# Fitting a minibinder to a Paenibacillus carbohydrate-binding protein

The starting design is a 90-residue minibinder that rests two helices and their connecting loop against a carbohydrate-binding domain-containing protein from Paenibacillus. All structures and effects on binding here are computed predictions, not measurements.

Target sequence: MTSEANTEEVFSKVTDSPVPRYICRRVPDGEPNWKEAEAAVLADVVTGEAPRYRTQVQACWSERTLYLRFECEDERVVSPYTKRDDPLFEADVVECFIQPGEDGAAYYEFNISPHNIVFDSRIVCEPGKEKLFQPEWDARQLRTTVTYVAEPKRLLVYEAAIAFEDLERAPQPGDCWRINWFRIDEGEDGIRTFDAWSPTGAVNFHVPERFGRFIFEA

Starting binder: MSEEKKIEDEEKLKKLAEVILQAFKDNLSTLSRYGLRQGVSIIQYWLKQFIKYGKKKGVSDEQIKKFAEELEKEMEEALRKKKKKLKNEQ

Predicted complex (target, then binder):
């Protein structure tokens, strides 16, 4: 038998803490209301520490739609007049993972780049079995925007409208779903940071056991 | 710097490097082939943690850099082995 190193003295285990909870307020269809939406601030995916650049996420919902807003600090200057995008811009991404219900056998992944390129997939995640990735799955009614704000602070603002019809299930008031939010950002040094609403304890976002509790308020 | 302090600092960094390397290997064990595409970025993440915690232990930047270079090589080898293993399982 090999002796094991004592990792506890170096890293607090973020996974020993309960997952976070978010109360999602209801709005009329097509009328997201960010002023009254709770702001969830992302943290380092491994340690739960405050990251170098702040990201907050807000959500609200209507009968047919989940609305999301990511507000991301961005140190880099982005020129809208550049003919070709720098690969560094495509290093930034925000992600939303949605598992309808508390014990569903599948969850959905949505990635949005600063250039508003969207990637989506469905993942089958039955307990005790390997995950089955279905990248061919598409959200047919997904709408997204990306806005650059230069003043007073440089921000990338991502907004998404996700139709519950695409998630194969609509919530009822009071339902709890399992959701997580992430950001990948590449700093000036070329080093990527990985932030999460609910830290997973590793640089790995596909950890449904760590998804936060997302409650649909009436 | 006294020889006693240098030896103490080297022992602190050796233990820290073992902890970080194991955390990196545990991280790799959670990843699918898809997640391994970010392997180099994950190495840089854990190397940054090593440097951060080495400084918190009061060790000089010079010694931290020396051990970080050795640790990076070990992490690169672990990544290479993991990628080879998954490729052989295709």

On binder helix 1, L16, V19 and I20 cover a hydrophobic patch around target V10 and F11, joined by W46 and Y53 from helix 2. Binder N27, T30, L31 and I42 meet the target loop spanning A202 to N204. Binder Y45 lies against target D44, V46 and V203, while binder K52 forms a salt bridge with target E49. This design is the first lead, and every mutation is made in the binder.

## Trial 1

What happens with N27->I and Y45->F?

Result: Predicted affinity falls sharply. In the current lead, N27 hydrogen-bonds to the backbone of target V203, and Y45 to target D44. Neither new side chain can form such a bond, which may explain the loss, but the variant cannot be placed reliably on the target.

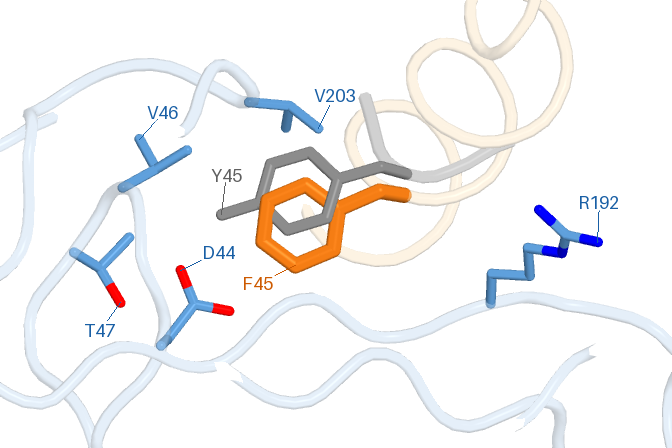
Y45->F is overlaid on the earlier pose near target D44, V46, R192 and V203, with the old side chain gray, the new one orange and target residues blue. Throughout, dashed lines are the polar contacts of just the one model drawn; the text follows the consensus of the predictions, so the two can differ.

## Trial 2

How does the binder fare with A23->D and Q44->R?

Result: It is expected to be a much weaker binder. A23 grazes target F11 and Q44 rests on target I191, but neither replacement holds a contact. Binder N27 also loses its grip on target A202 and V203. A carboxylate beside the hydrophobic patch is a plausible cause, though this pair alone cannot establish that.

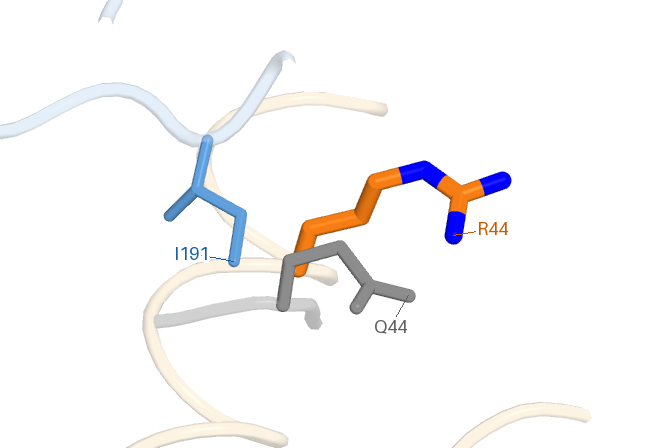
Q44->R is shown beside target I191.

## Trial 3

What do L16->Q and N27->D do together?

Result: They are predicted to destabilize the complex greatly, and no dependable pose emerges. Glutamine puts a polar group where leucine meets target V10. Aspartate keeps asparagine's shape but lacks its hydrogen-bond donor, which the backbone of target V203 may require.

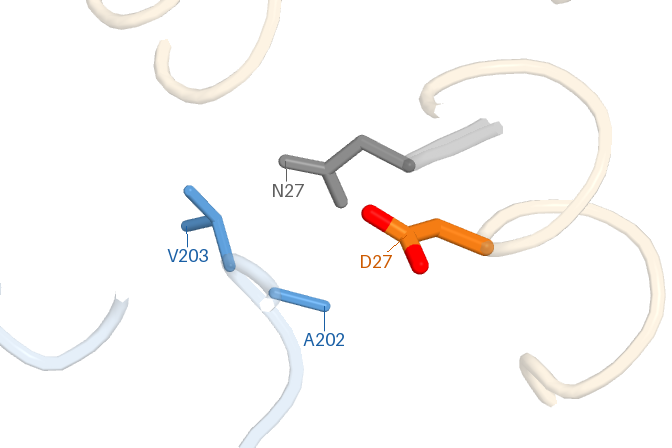
N27->D appears with target A202 and V203.

## Trial 4

Where do S32->N and Q49->K take the design?

Result: Predicted affinity rises, and both mutations enter the current lead. Q49 only brushes target T47, whereas lysine forms salt bridges with target D44 and E49. In the binder loop, position 32 goes from no lasting contact to a light touch on target F133. Charge pairing seems the likelier contributor, although neither mutation is tested alone.

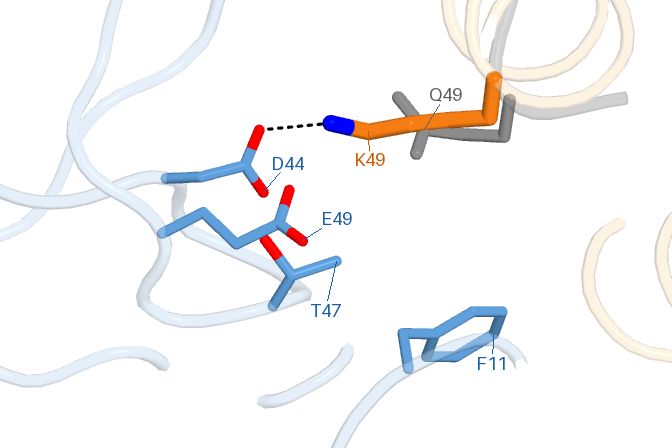
Q49->K is drawn among target F11, D44, T47 and E49.

## Trial 5

What is the effect of S41->L with Y53->R?

Result: The pair is predicted to be harmful. Leucine lies against target R192, as serine does. Arginine keeps touching target F11 and pairs with target E9 and E49, but gives up tyrosine's contact with target V10. Binder K52 also loses its salt bridge to target E49, so the new charge may partly displace an existing interaction.

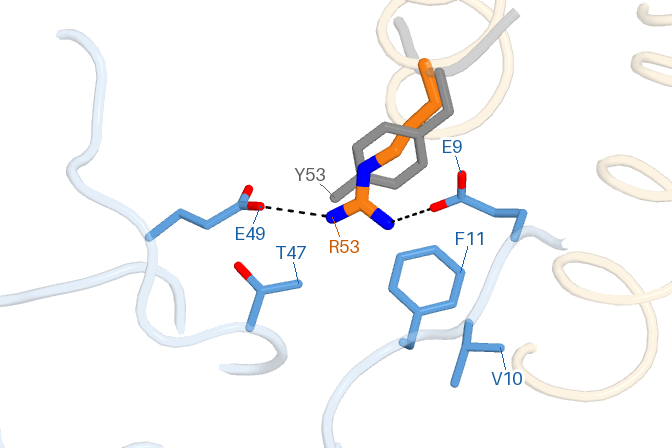
Y53->R is shown with target E9, V10, F11, T47 and E49.

## Trial 6

How does the complex respond to L16->F and Q44->E?

Result: Predicted affinity falls. Phenylalanine extends leucine's contact with target V10 to F11, while position 44 stays at the fringe near target I191. Binder N32 settles onto target F133, but binder K52 loses its salt bridge. Negative charge near target D189 could be unfavorable, though the contacts give no clear explanation.

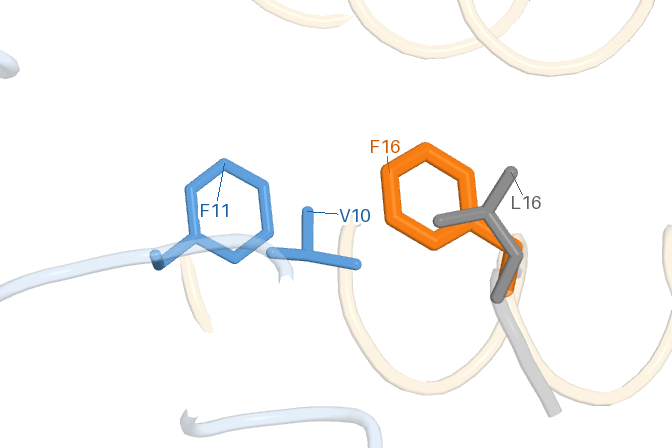
L16->F appears beside target V10 and F11.

## Trial 7

What follows from L31->N and S41->A?

Result: The variant is expected to be a far weaker binder. Alanine preserves the contact with target R192, but asparagine loses leucine's contact with target N204. The binder shifts, gaining contacts with target F205 and D189 while its N27 and T30 lose interactions along target A202 to N204. This suggests that L31 helps seat the binder on that loop.

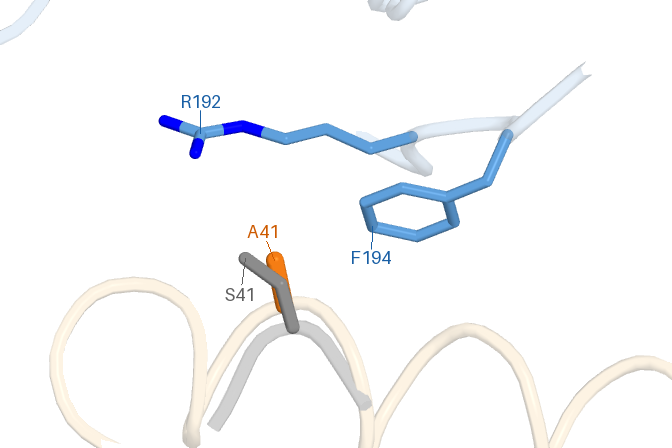
S41->A is drawn with target R192 and F194.

## Trial 8

How do I20->T and W46->Y affect the design?

Result: They are predicted to stabilize the complex, and both join the current lead. Threonine sits against target F11, which isoleucine only skims. Tyrosine keeps tryptophan's contact with F11 but lets go of target V46. Binder A23 now packs against F11 too, and binder K15 forms a salt bridge with target E8. The smaller aromatic ring may let helix 1 settle closer.

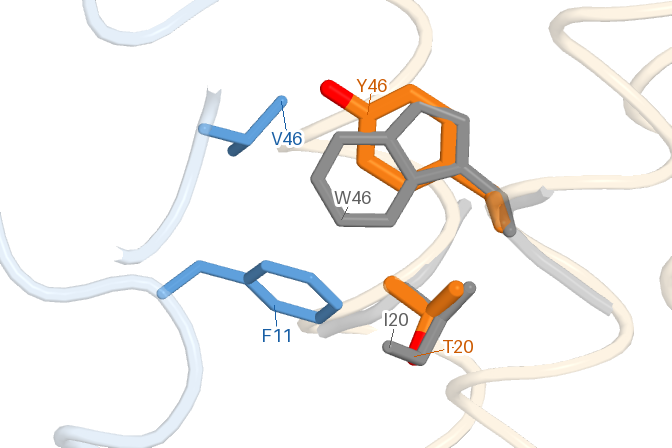
W46->Y and I20->T are shown near target F11 and V46.

## Trial 9

What comes of G35->Q and K57->A?

Result: They are predicted to be very harmful, leaving the binder's placement uncertain. Alanine cannot reproduce lysine's side-chain hydrogen bonding, here to target T7. G35 has no lasting target contact, so any cost there might come from crowding or altered geometry near the start of helix 2.

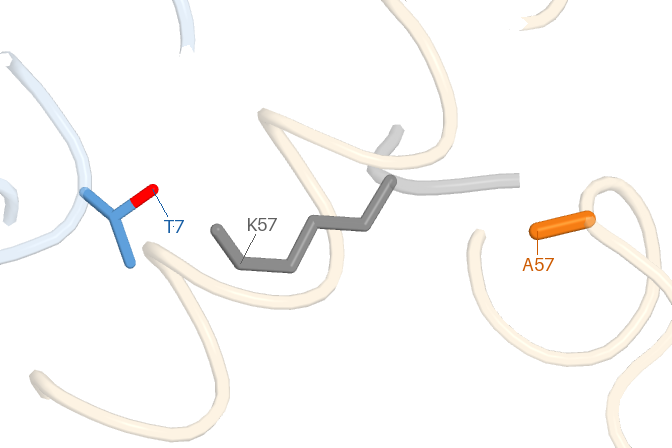
K57->A is overlaid on the earlier pose beside target T7.

## Trial 10

What happens when Q44->L accompanies Y46->G?

Result: Predicted affinity falls steeply, with no trustworthy pose to inspect. In the current lead, Q44 meets target I191 and Y46 meets target F11. Glycine removes the aromatic ring and tends to loosen helices, both plausible costs, although leucine may contribute too.

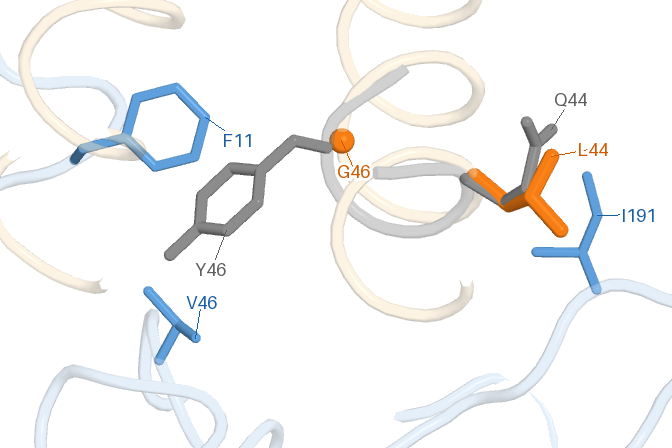
Y46->G and Q44->L are overlaid on the earlier pose with target F11, V46 and I191.

## Trial 11

How do V19->A and T20->I compare with the current lead?

Result: Predicted affinity is about the same, and the current lead stays. Alanine loses valine's contact with target F11, while isoleucine touches that ring as threonine does. Binder K15 parts from target E8, and binder S41 gains a contact with target R192. These positions appear to allow some variation.

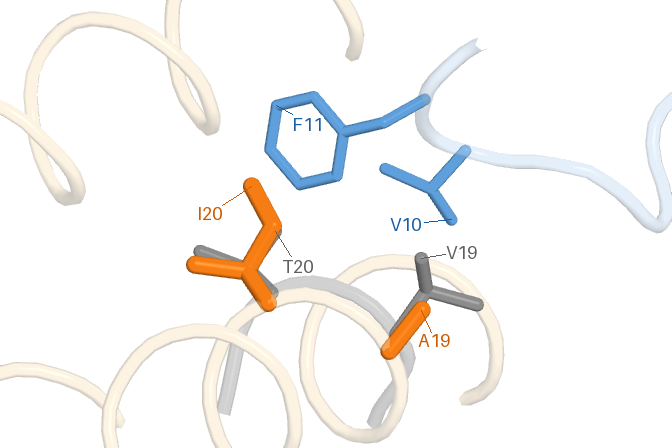
T20->I and V19->A appear with target V10 and F11.

## Trial 12

What do L31->F and K49->W bring?

Result: The variant is expected to be a weaker binder. Phenylalanine retains leucine's contact with target N204. Tryptophan spreads over target F11, D44, T47 and E49, but lysine's salt bridges disappear. Extra surface contact seems a poor substitute for positive charge beside these acidic residues.

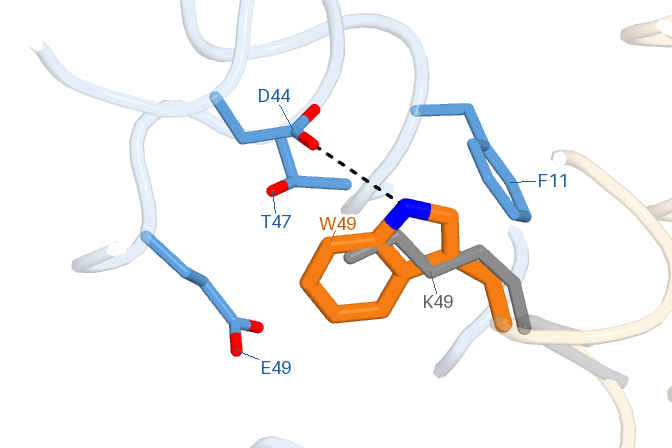
K49->W is shown among target F11, D44, T47 and E49.

## Trial 13

How does the design take A23->S with Q44->R?

Result: The pair is predicted to be harmless, but it is not carried forward. Serine touches target F11 as alanine does, arginine makes looser contact than glutamine with target I191, and binder K15 loses target E8. Since Q44->R is tolerated here, A23->D becomes the likelier culprit in trial 2, although the surrounding design differs.

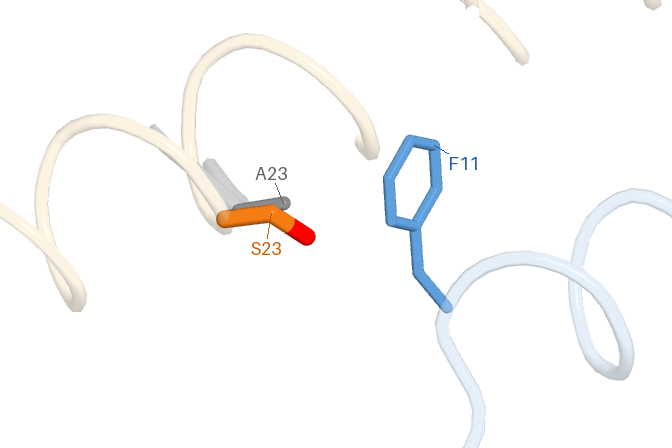
A23->S is drawn beside target F11.

## Trial 14

What is the outcome of A23->G and Y46->E?

Result: They are predicted to destabilize the complex severely, and no reliable binding arrangement is found. Both original side chains lie against target F11. Removing a methyl group and exchanging an aromatic ring for a carboxylate probably deprives that patch of suitable partners.

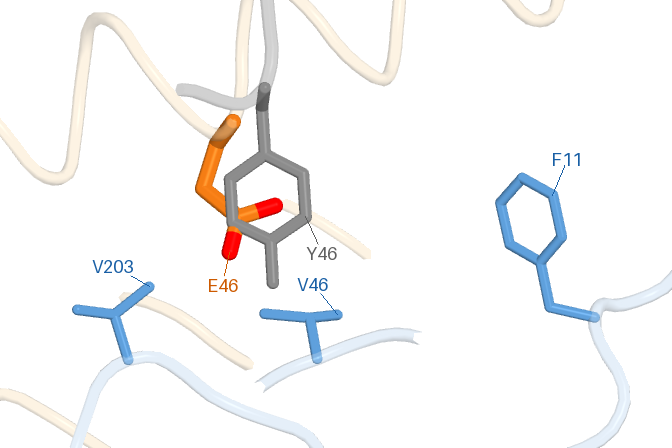
Y46->E appears with target F11, V46 and V203.

## Trial 15

What about N27->I together with Q44->L?

Result: Predicted affinity falls a long way, and the pose is uncertain. Isoleucine cannot replace asparagine's hydrogen bond to target V203, while leucine removes the polar amide beside target I191. Each mutation has already appeared in a large predicted loss, so their effects cannot be separated.

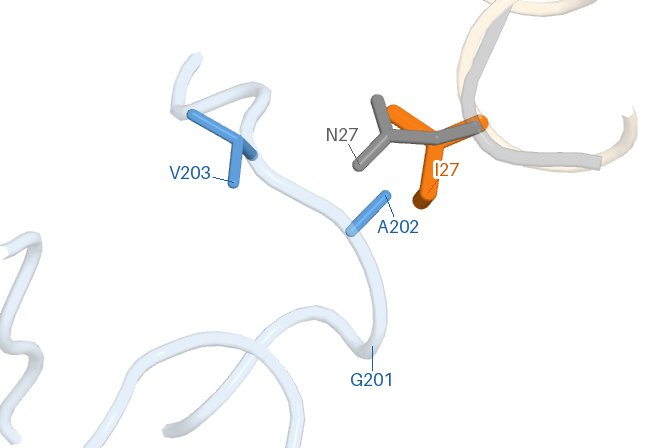
N27->I is overlaid on the earlier pose near target G201, A202 and V203.

## Trial 16

How do A23->V and K49->E play out?

Result: They are predicted to be harmful. Both positions still touch target F11, but the new glutamate faces target D44 and E49, turning salt bridges into close approaches between like charges. Binder K57 also loses its hydrogen bond to target T7. Repulsion probably outweighs the contacts gained with target V10 and R192.

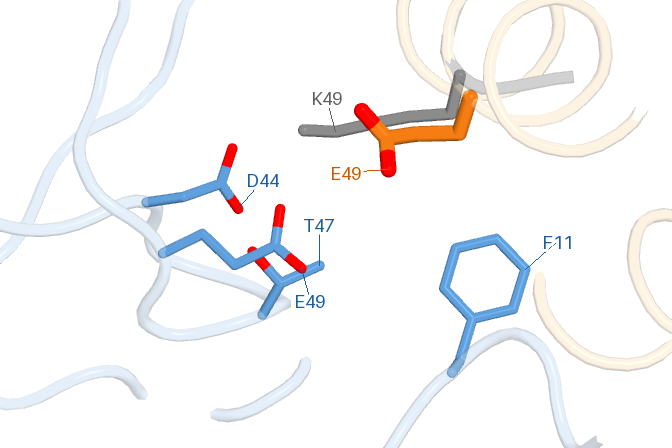
K49->E is shown with target F11, D44, T47 and E49.

## Trial 17

What happens with Q38->L and I42->Y?

Result: The variant is expected to be a weaker binder. Position 38 trades a faint contact with target F194 for one with target R192. Tyrosine keeps isoleucine's contact with target V203 and adds F194, but binder K15 separates from target E8. The bulkier ring may disturb the fit, though the contacts do not settle the cause.

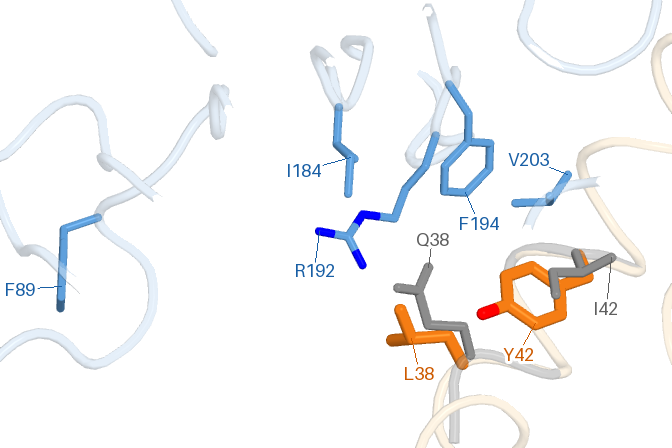
I42->Y and Q38->L are drawn among target F89, I184, R192, F194 and V203.

## What this target wants from a binder

The best design comes from trial 8 and carries I20->T, S32->N, W46->Y and Q49->K. It is expected to be a much stronger binder than the start, and its interface is predicted with confidence.

Final binder: MSEEKKIEDEEKLKKLAEVTLQAFKDNLSTLNRYGLRQGVSIIQYYLKKFIKYGKKKGVSDEQIKKFAEELEKEMEEALRKKKKKLKNEQ

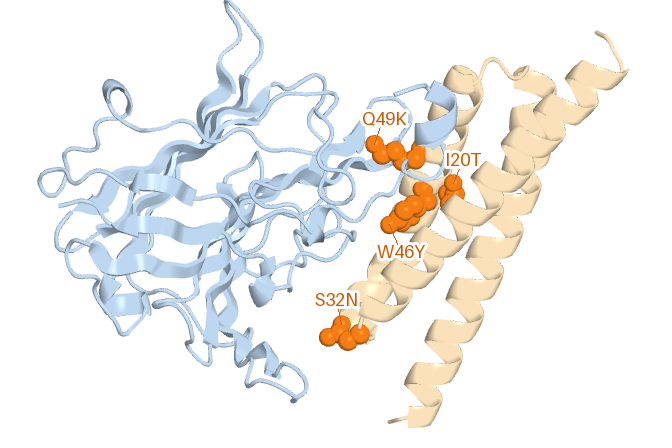
The final complex shows the target in pale blue and the binder in pale orange, with side chains that differ from the start as orange spheres.

Around target F11, the predictions favor a snug fit: an aromatic residue at binder position 46, with tyrosine in the best design, and a small alanine or serine at 23. Binder positions 19 and 20 look more forgiving. Binder Y53 suits the edge of this patch, touching target V10 while hydrogen-bonding to target E49.

Beside target D44 and E49, they favor lysine at binder position 49, along with the hydrogen-bonding ring of binder Y45. Binder K48 and K57 add polar links to target D189 and T7, respectively, while the link from binder K15 to target E8 appears dispensable.

Along target A202 to N204, they favor keeping the hydrogen bonds of binder N27 and T30, supported by aliphatic side chains at 31 and 42.

Because the mutations come in pairs, these preferences remain inferences. The predictions argue against acidic residues at binder positions 23, 46 and 49, glycine facing target F11, and replacing the amide of binder N27, and they do not reward added bulk merely for touching more of the target.